The surface covered by this nanobody (VHH) spans a set of neighbouring strands and their adjoining loops on an LRRNT domain-containing protein from Crassostrea gigas. Exposed tyrosines lie there among charged, polar and aliphatic side chains.

Target sequence: MTTVACPAPCTCRPASSCTGTYVDCSYKGLKEVPTGIPKDTCWLVLRNNQISRIDNNTFKGLPQLEILLLYSNQITTIDNNAFAGLSQLNKLELSYNRITRIDNNTFAGLSRLNILCITRLRVNATCSSACVRTVKDVKKKWQDIQSHTKKEEANRYKRMIKHLRHI

Starting nanobody: QVQLVESGGGLVQAGGSLRLSCVVSGSVFNVDAMGWYRQAPGKQRELVAAIRSDGNTYYVDSVKGRFTISKDNAKKTVYLQMNSLKPEDTADYFCNLEILNPYVRMVWGQGTQVTVSS

This is the structural model for those sequences.
């Protein structure tokens, strides 16, 4: 019998890749991030749900979070301080969402962020390699996104959407 | 290098069936899930079905009871059996692998078109 509090739609267990709890809420049709995620969670998987918004309180209280997988949701809105306080965050995956803009402060303070995937890619094997390159150079790409690239990220999304319509 | 090749798409009348196949070539490790996504013109790509490495399956509500995902590990192939097809199932269908090591890598096929006429 487990003594670990775990949100009902999720499964929780000791993480193998980081110190803390692994929480898997993937493929559950969730419209919101569940409440009650253990405070010691280091690996949180929310992929393939219907989440549309990440506000400032969504991940509050998860200071040990190192890996956050939010890809393949319906996110359009990420509040300015949505990831504030996640100083251990190393990997953030937001690909295959509906994000059209990113505020200057969205990734502020994430000094350990090594892997950031935020682009929407067209489906073929070559599109996945762009995400991998982003992963390898996250600190440099994060600086670029933060300083000069809001319009270029929007243009990249526009080009990807235009390419998808051509199919 | 990893490649995914889909086959089995085509034109079918409403109520009909198609079986999609996706053959995985190359060496791949730490696959967490294999799945099928679809994209209709002017719409976002959406998950249709997935089979996790532990054998658990997931289906989007609109295909439950009509579609079945399965895999053959010896043939490195994932299948999507699509029964009772409806015009709204018309889309490009894409095979996908999700690899976790220690970050996410998604590998995609080129897609196969499914057209369901009324």
């Amino acid at each position: 019998m487990t003594t670990v509090a775990c949100p009902a739609p999720c499964t929780c267990r000791p993480a193998s890749s980081c110190t803390g709890t692994y929480v898997d809420c993937s493929y559950k049709g969730l419209k919101e991030v569940p409440t009650g995620i253990p405070k010691d969670t280091c690996w949180l998987v929310l992929r393939n749900n219907q989440i549309s918004r990440i506000d400032n309180n969504t991940f509050k209280g998860l200071p040990q979070l190192e890996i956050l997988l939010l890809y393949s949701n319906q996110i359009t809105t990420i509040d300015n301080n949505a990831f504030a306080g996640l100083s251990q965050l190393n990997k953030l995956e937001l690909s295959y969402n509906r994000i059209t803009r990113i505020d200057n402060n969205t990734f502020a303070g994430l000094s350990r962020l090594n892997i950031l995937c935020i682009t929407r890619l067209r489906v073929n094997a070559t599109c996945s390699s762009a995400c991998v390159r982003t992963v390898k150079d996250v600190k440099k790409k994060w600086q670029d996104i933060q300083s000069h690239t809001k319009k270029e990220e929007a243009n990249r999304y526009k080009r990807m959407i235009k390419h998808l319509r051509h199919i | 290098q990893v490649q995914l090749v889909e086959s089995g798409g085509g034109l079918v009348q409403a109520g009909g069936s198609l079986r999609l196949s996706c053959v995985v070539s190359g060496s791949v490790f730490n696959v967490d899930a294999m799945g099928w996504y679809r994209q209709a013109p002017g719409k976002q790509r959406e998950l249709v079905a997935a089979i996790r490495s532990d054998g658990n399956t997931y289906y989007v509500d609109s295909v439950k009871g009509r579609f079945t995902i399965s895999k053959d590990n010896a043939k490195k192939t994932v299948y999507l059996q699509m029964n009772s097809l409806k015009p709204e199932d018309t889309a490009d269908y894409f095979c996908n692998l999700e690899i976790l090591n220690p970050y996410v890598r998604m590998v995609w096929g080129q897609g196969t078109q499914v057209t369901v006429s009324s």

All structures were predicted, and every outcome came from scoring their interfaces, with nothing measured. Residues are numbered sequentially along each chain, without an antibody numbering scheme.

In the starting model, the binder's CDR3 lay across the target strands, CDR2 met target Tyr27, and CDR1 reached target Arg47, with framework residues adding further contacts. A script chose the mutations and applied them to the current lead, the best design up to that point.

The CDR2 mutation p.Arg52Gln ranked about level with the starting design. Binder Arg52 had formed a salt bridge with target Asp24 and rested against Tyr27, but it also sat near the like charge of target Arg47. Glutamine removed both an attraction and a repulsion, which may have cancelled, although the variant gave no reliable pose to check this against. The starting design was kept.

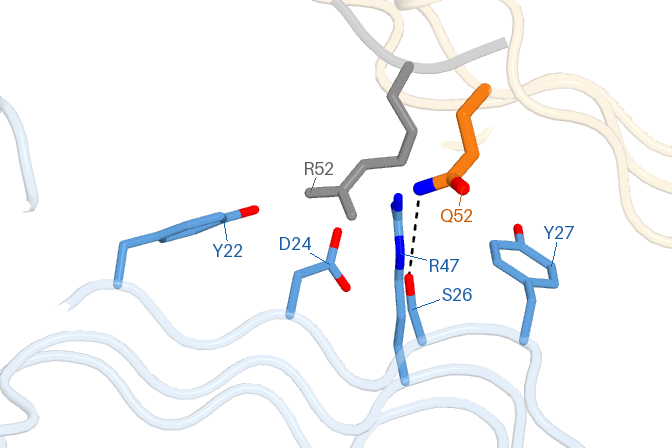
The site of p.Arg52Gln, with the old side chain in gray, the new one in orange, and target residues including Asp24, Tyr27 and Arg47 in blue. Dashes in these pictures mark polar contacts in a single prediction; a bond that most other predictions lack is treated as absent in the text.

Combining p.Ala50Ser and p.Arg52Gly in CDR2 gave a variant predicted to bind worse. Both original residues had touched the ring of target Tyr27. A more polar residue at one position and no side chain at the other could have left that ring poorly covered, but the new arrangement was uncertain. Neither mutation was retained.

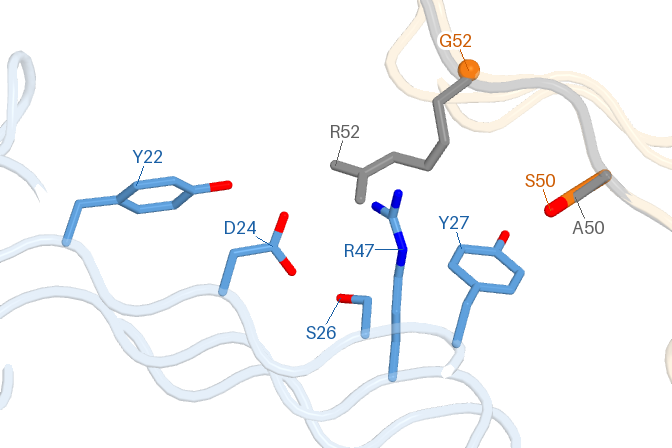
The mutations p.Ala50Ser and p.Arg52Gly, laid onto the earlier pose beside target Asp24, Ser26, Tyr27 and Arg47.

With p.Leu100Tyr in CDR3, the nanobody ranked better. Leucine had only grazed target Arg47 and Leu69, whereas tyrosine made a hydrogen bond to target Lys91. The pose shifted, and binder framework residue Gln44 gained a hydrogen bond to target Arg98. The longer, hydroxyl-tipped side chain apparently reached a polar partner unavailable to leucine. This variant became the current lead.

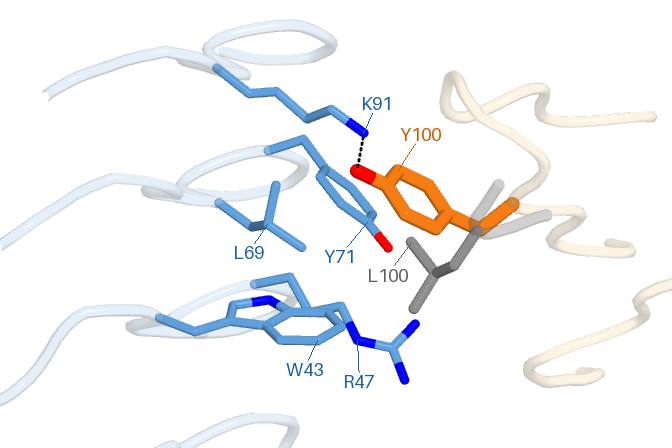
The site of p.Leu100Tyr among target Trp43, Arg47, Leu69, Tyr71 and Lys91.

The CDR3 pair p.Glu98Met and p.Tyr103Val was far inferior by the score and was discarded. Binder Glu98 had hydrogen-bonded to target Tyr27 and Tyr71 and formed a salt bridge with Arg47, while binder Tyr103 lay against target Ile115 and Cys131. Methionine cannot reproduce that polar network, and valine has less reach than tyrosine. Either loss could have mattered, and the variant could not be placed with confidence.

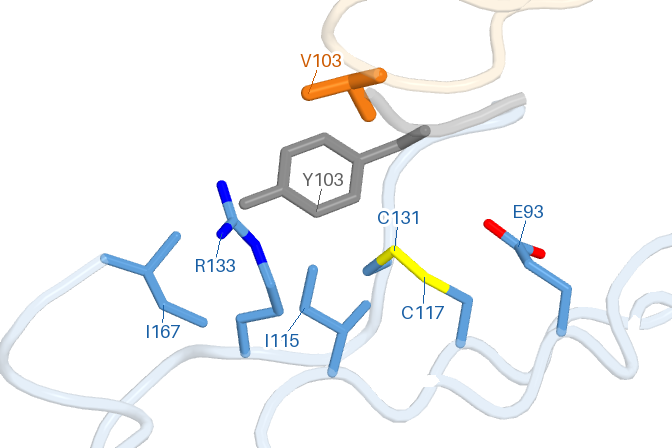
The mutation p.Tyr103Val, superimposed on the earlier pose near target Ile115, Cys117 and Cys131.

A variant carrying p.Asp32Leu in CDR1 and p.Tyr103Phe in CDR3 ranked far worse than the current lead. It removed the binder carboxylate that had paired with target Arg47, along with the hydroxyl of the ring beside target Ile115 and Cys131. Without a dependable pose, the contacts did not reveal whether a lost group or the added leucine bulk was responsible.

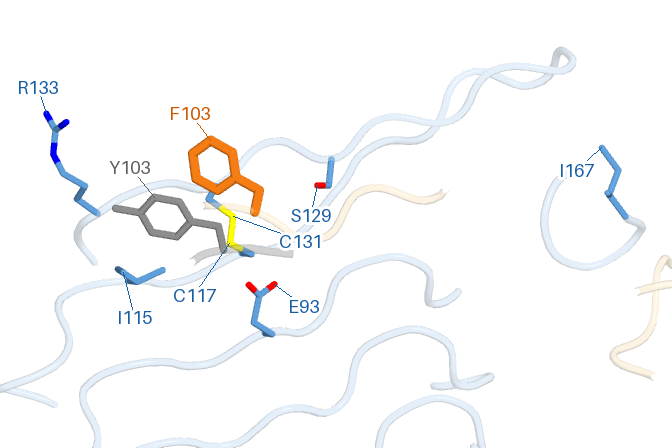
The site of p.Tyr103Phe, with target Glu93, Ile115, Cys117 and Cys131.

Together, p.Asp32Thr in CDR1 and p.Val104Thr in CDR3 were predicted to bind worse. In the current lead, binder Asp32 paired with target Arg47, and binder Val104 sat against target Tyr71 with a backbone hydrogen bond to Glu93. Threonine resembles valine in shape but would bring a hydroxyl into that nonpolar contact. This was only a possible cause, since two residues changed and the pose was unresolved.

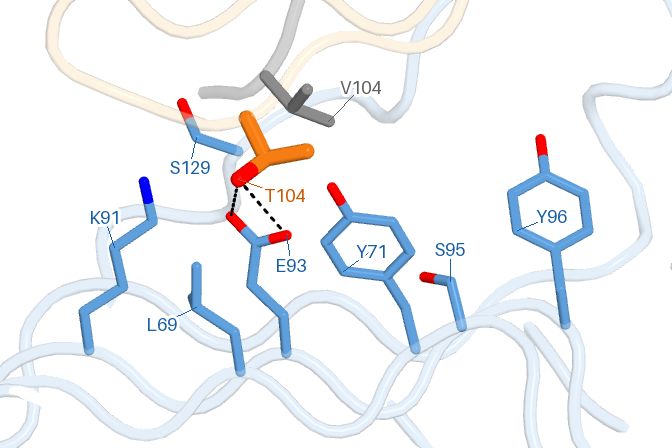
The site of p.Val104Thr, with target Leu69, Tyr71, Glu93 and Tyr96.

The variant with p.Tyr103Ile and p.Met106Glu, both in CDR3, was far inferior by the score. Binder Tyr103 had contacted target Ile115 and Cys131, and binder Met106 had lain across target Tyr71 and Tyr96. No trustworthy pose emerged. Burying a charge against those rings may have been costly, as may losing the aromatic side chain at binder position 103. The current lead still carried only p.Leu100Tyr.

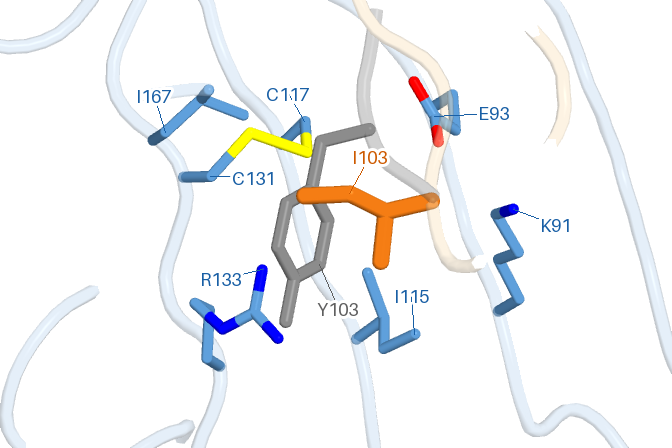
The site of p.Tyr103Ile, with target Lys91, Ile115 and Cys131.

Introducing p.Asp32Ala in CDR1 with p.Pro102Asp in CDR3 produced a variant that ranked better. Binder Ala32 gave up the salt bridge and scarcely reached target Arg47, so that bridge was dispensable here. Binder Asp102 kept the backbone hydrogen bond to target Lys91, and binder Tyr100 gained contact with target Tyr71. A negative charge near the lysine or a less constrained loop might have helped, but the two effects were not separated. Both mutations were carried forward.

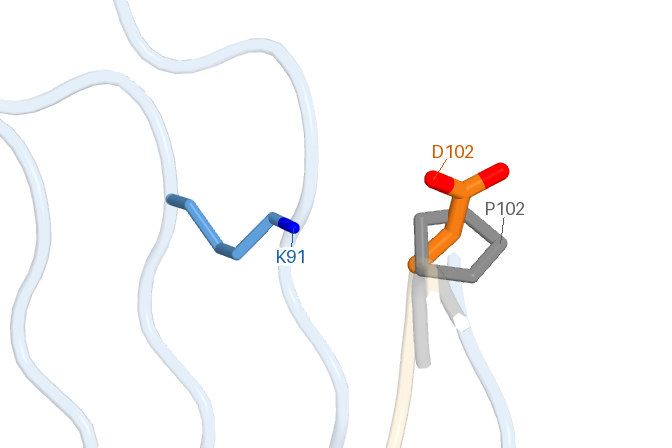
The site of p.Pro102Asp beside target Lys91.

The CDR2 mutations p.Arg52Gln and p.Asp54Asn were jointly superior by the score and entered the current lead. Binder Gln52 lost the salt bridge to target Asp24, kept the contacts that arginine by then made with Ser26 and Tyr27, and hydrogen-bonded to target Arg47. Turning a repulsion into a hydrogen bond plausibly helped. However, p.Arg52Gln alone had been neutral in the starting design, so the intervening mutations or binder Asn54 may have contributed, even though neither residue at position 54 held a lasting target contact.

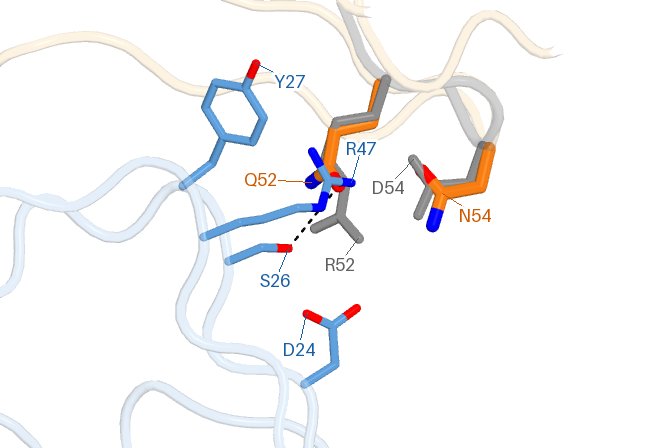
The mutations p.Arg52Gln and p.Asp54Asn, with target Asp24, Ser26, Tyr27 and Arg47.

With p.Tyr58Lys in CDR2 and p.Arg105Pro in CDR3, the nanobody was predicted to bind far worse. Binder Tyr58 had covered target Tyr27, Lys28 and Gly29, while binder Arg105 only brushed target Tyr96. The variant adopted a different pose, in which lysine hydrogen-bonded to the backbone of target Ser16 and proline had no consistent partner. Loss of the flat ring, or a CDR3 backbone restricted by proline, could have unsettled the original arrangement.

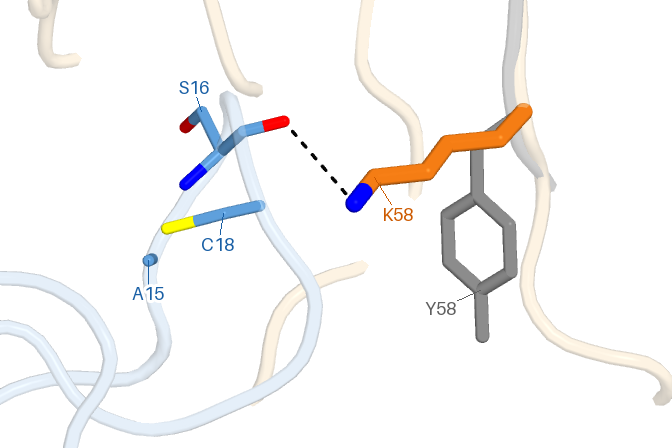
The mutation p.Tyr58Lys near target Ala15, Ser16 and Cys18, with the old binder laid onto the new pose.

Pairing p.Gln52His in CDR2 with p.Tyr100Ala in CDR3 ranked far worse. Binder Gln52 had hydrogen-bonded to target Ser26 and Arg47, and binder Tyr100 had lain on target Leu69 and Tyr71 while bonding to Lys91. Alanine could hardly span that patch, and histidine might not match the hydrogen-bonding geometry of glutamine. The modelled placement was too uncertain to confirm either idea.

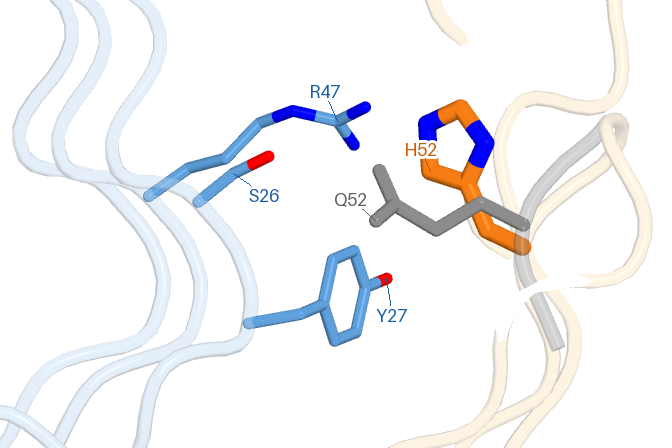
The site of p.Gln52His, with target Ser26, Tyr27 and Arg47.

The CDR3 combination of p.Tyr100Asn and p.Arg105Lys was far inferior by the score. Asparagine lacks the ring and the reach with which binder Tyr100 had engaged target Leu69, Tyr71 and Lys91. Lysine preserved the charge of a residue only marginally in touch with target Tyr96. Losing the tyrosine therefore seemed the likelier cause, though it was not isolated and no reliable pose was obtained.

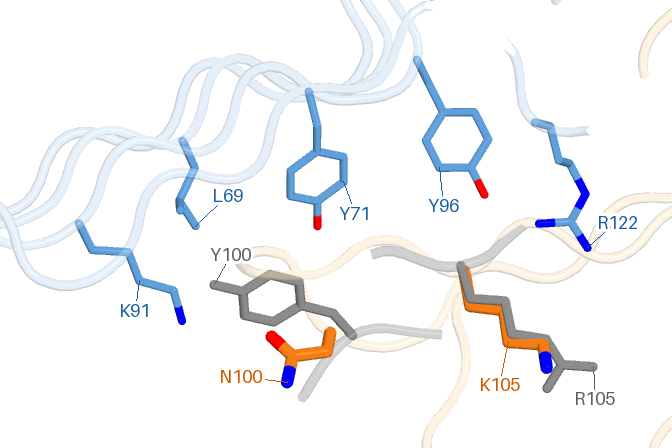
The mutations p.Tyr100Asn and p.Arg105Lys, placed on the earlier pose with target Leu69, Tyr71, Lys91 and Tyr96.

A variant with p.Gln52Val in CDR2 and p.Val104Gln in CDR3 was predicted to bind far worse. In its altered pose, binder Val52 still met target Tyr27 but lacked the hydrogen bonds to Ser26 and Arg47. Binder Val104 had nestled among target Tyr71, Glu93 and Tyr96, whereas glutamine merely skimmed Lys91. The longer polar side chain may have fitted poorly, adding to the losses in CDR2.

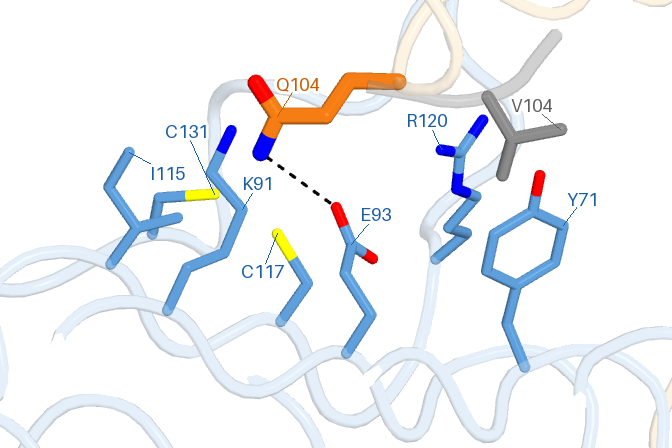
The site of p.Val104Gln, with target Tyr71, Lys91 and Glu93.

The mutations p.Ala50Arg in CDR2 and p.Met106Trp in CDR3 together ranked far worse. Binder Ala50 had sat against target Tyr27, and binder Met106 against target Tyr96, to which it also made a backbone hydrogen bond. Both replacements were larger, so crowding was a reasonable inference, although the variant had no well-defined pose.

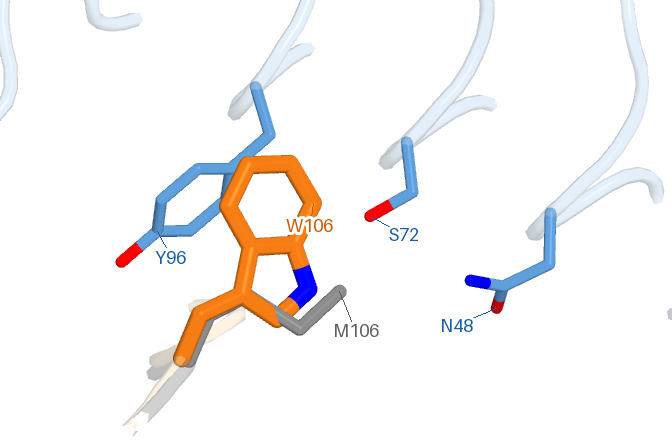
The mutation p.Met106Trp, overlaid on the earlier pose beside target Asn48, Ser72 and Tyr96.

Combining p.Ala32Tyr in CDR1 with p.Tyr100Phe in CDR3 proved far inferior by the score. Binder Phe100 stayed against target Leu69 and Tyr71 but lost the hydrogen bond to Lys91. Binder Tyr32 and Glu98 now pressed against target Arg47, and binder Tyr103 reached target Cys127, yet these additions did not compensate. The missing hydroxyl may have mattered, or the bulk at binder position 32 may have been unfavourable. The current lead was unchanged.

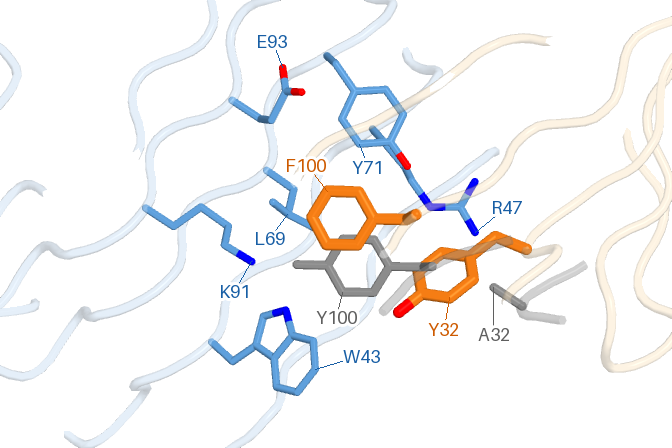
The mutations p.Tyr100Phe and p.Ala32Tyr, with target Arg47, Leu69, Tyr71 and Lys91.

With p.Phe29Thr in CDR1 and p.Asn56Asp in CDR2, the nanobody was predicted to bind better. Neither position made a persistent target contact before or after, so the contacts did not explain the gain. An indirect effect on loop shape or overall charge was possible. Both mutations joined the current lead.

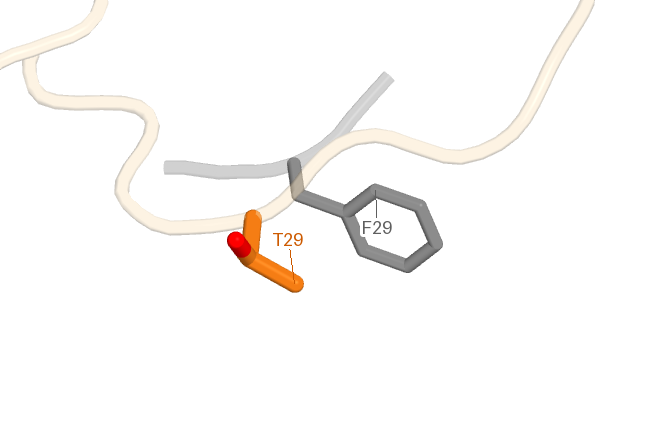
The site of p.Phe29Thr, with no target residue near enough to be drawn.

The single CDR3 mutation p.Val104Arg ranked far worse. Arginine retained contact with target Tyr71 and formed a salt bridge with Glu93, but the pose changed, and valine's contact with target Tyr96 and backbone hydrogen bond to Glu93 were gone. A compact fit apparently counted for more here than a complementary charge. Valine was kept.

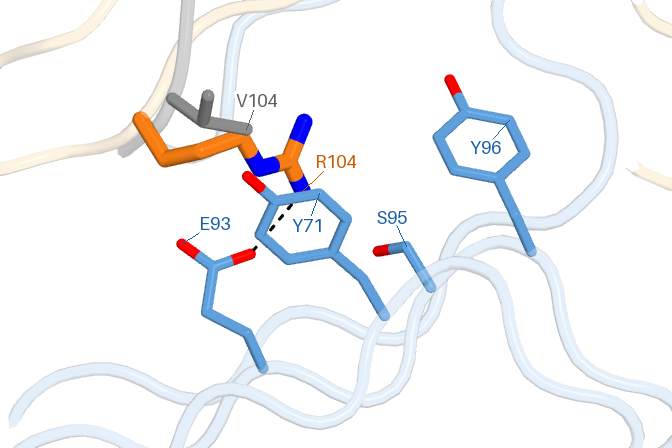
The site of p.Val104Arg, with target Tyr71, Glu93, Ser95 and Tyr96.

On its own, p.Ala50Met in CDR2 was far inferior by the score. Methionine touched target Tyr27 as alanine had, but binder Met106 lost its backbone hydrogen bond to target Tyr96. The extra bulk may have pushed the surfaces apart enough to disturb another part of the interface. The mutation was not kept.

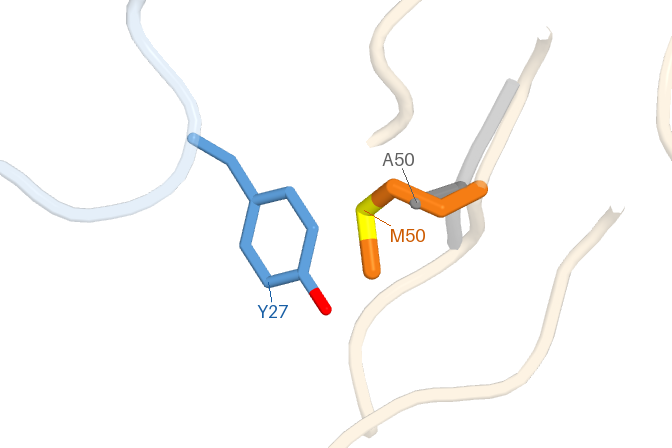
The site of p.Ala50Met beside target Tyr27.

The best design overall carried p.Phe29Thr, p.Asp32Ala, p.Arg52Gln, p.Asp54Asn, p.Asn56Asp, p.Leu100Tyr and p.Pro102Asp. It ranked far better than the starting nanobody, and its interface was predicted with moderate confidence.

Final nanobody: QVQLVESGGGLVQAGGSLRLSCVVSGSVTNVAAMGWYRQAPGKQRELVAAIQSNGDTYYVDSVKGRFTISKDNAKKTVYLQMNSLKPEDTADYFCNLEIYNDYVRMVWGQGTQVTVSS

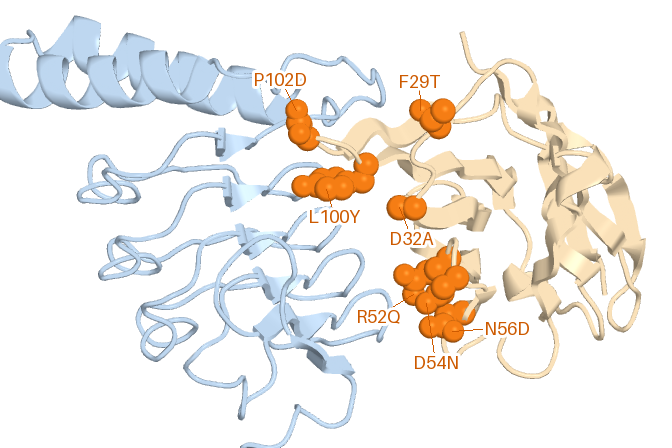
The whole final complex, with the target in pale blue, the binder in pale orange, and side chains that differ from the start as orange spheres.

The predictions favoured a binder whose CDR3 covered target Tyr71 and Tyr96 while satisfying the polar groups around them. The clearest preferences were for binder Tyr100, with its ring on target Leu69 and Tyr71 and a hydrogen bond to Lys91, and for compact, nonpolar binder Val104. The best design also kept Glu98 for its polar network with target Tyr27, Arg47 and Tyr71, aromatic Tyr103 beside target Cys131, and flexible, hydrophobic Met106 over the target tyrosines. Support for these three was less direct, because each was changed only in pairs.

Around target Tyr27, the predictions favoured a small binder Ala50 and, more tentatively, aromatic Tyr58 and a neutral Gln52 able to hydrogen-bond to target Arg47. Alanine sufficed at binder position 32 when accompanied by Asp102. The changes they disfavoured were added bulk at binder position 50, long or polar side chains at 104, and combinations that removed the tyrosines at 58, 100 or 103, even where a new salt bridge or extra packing appeared in return.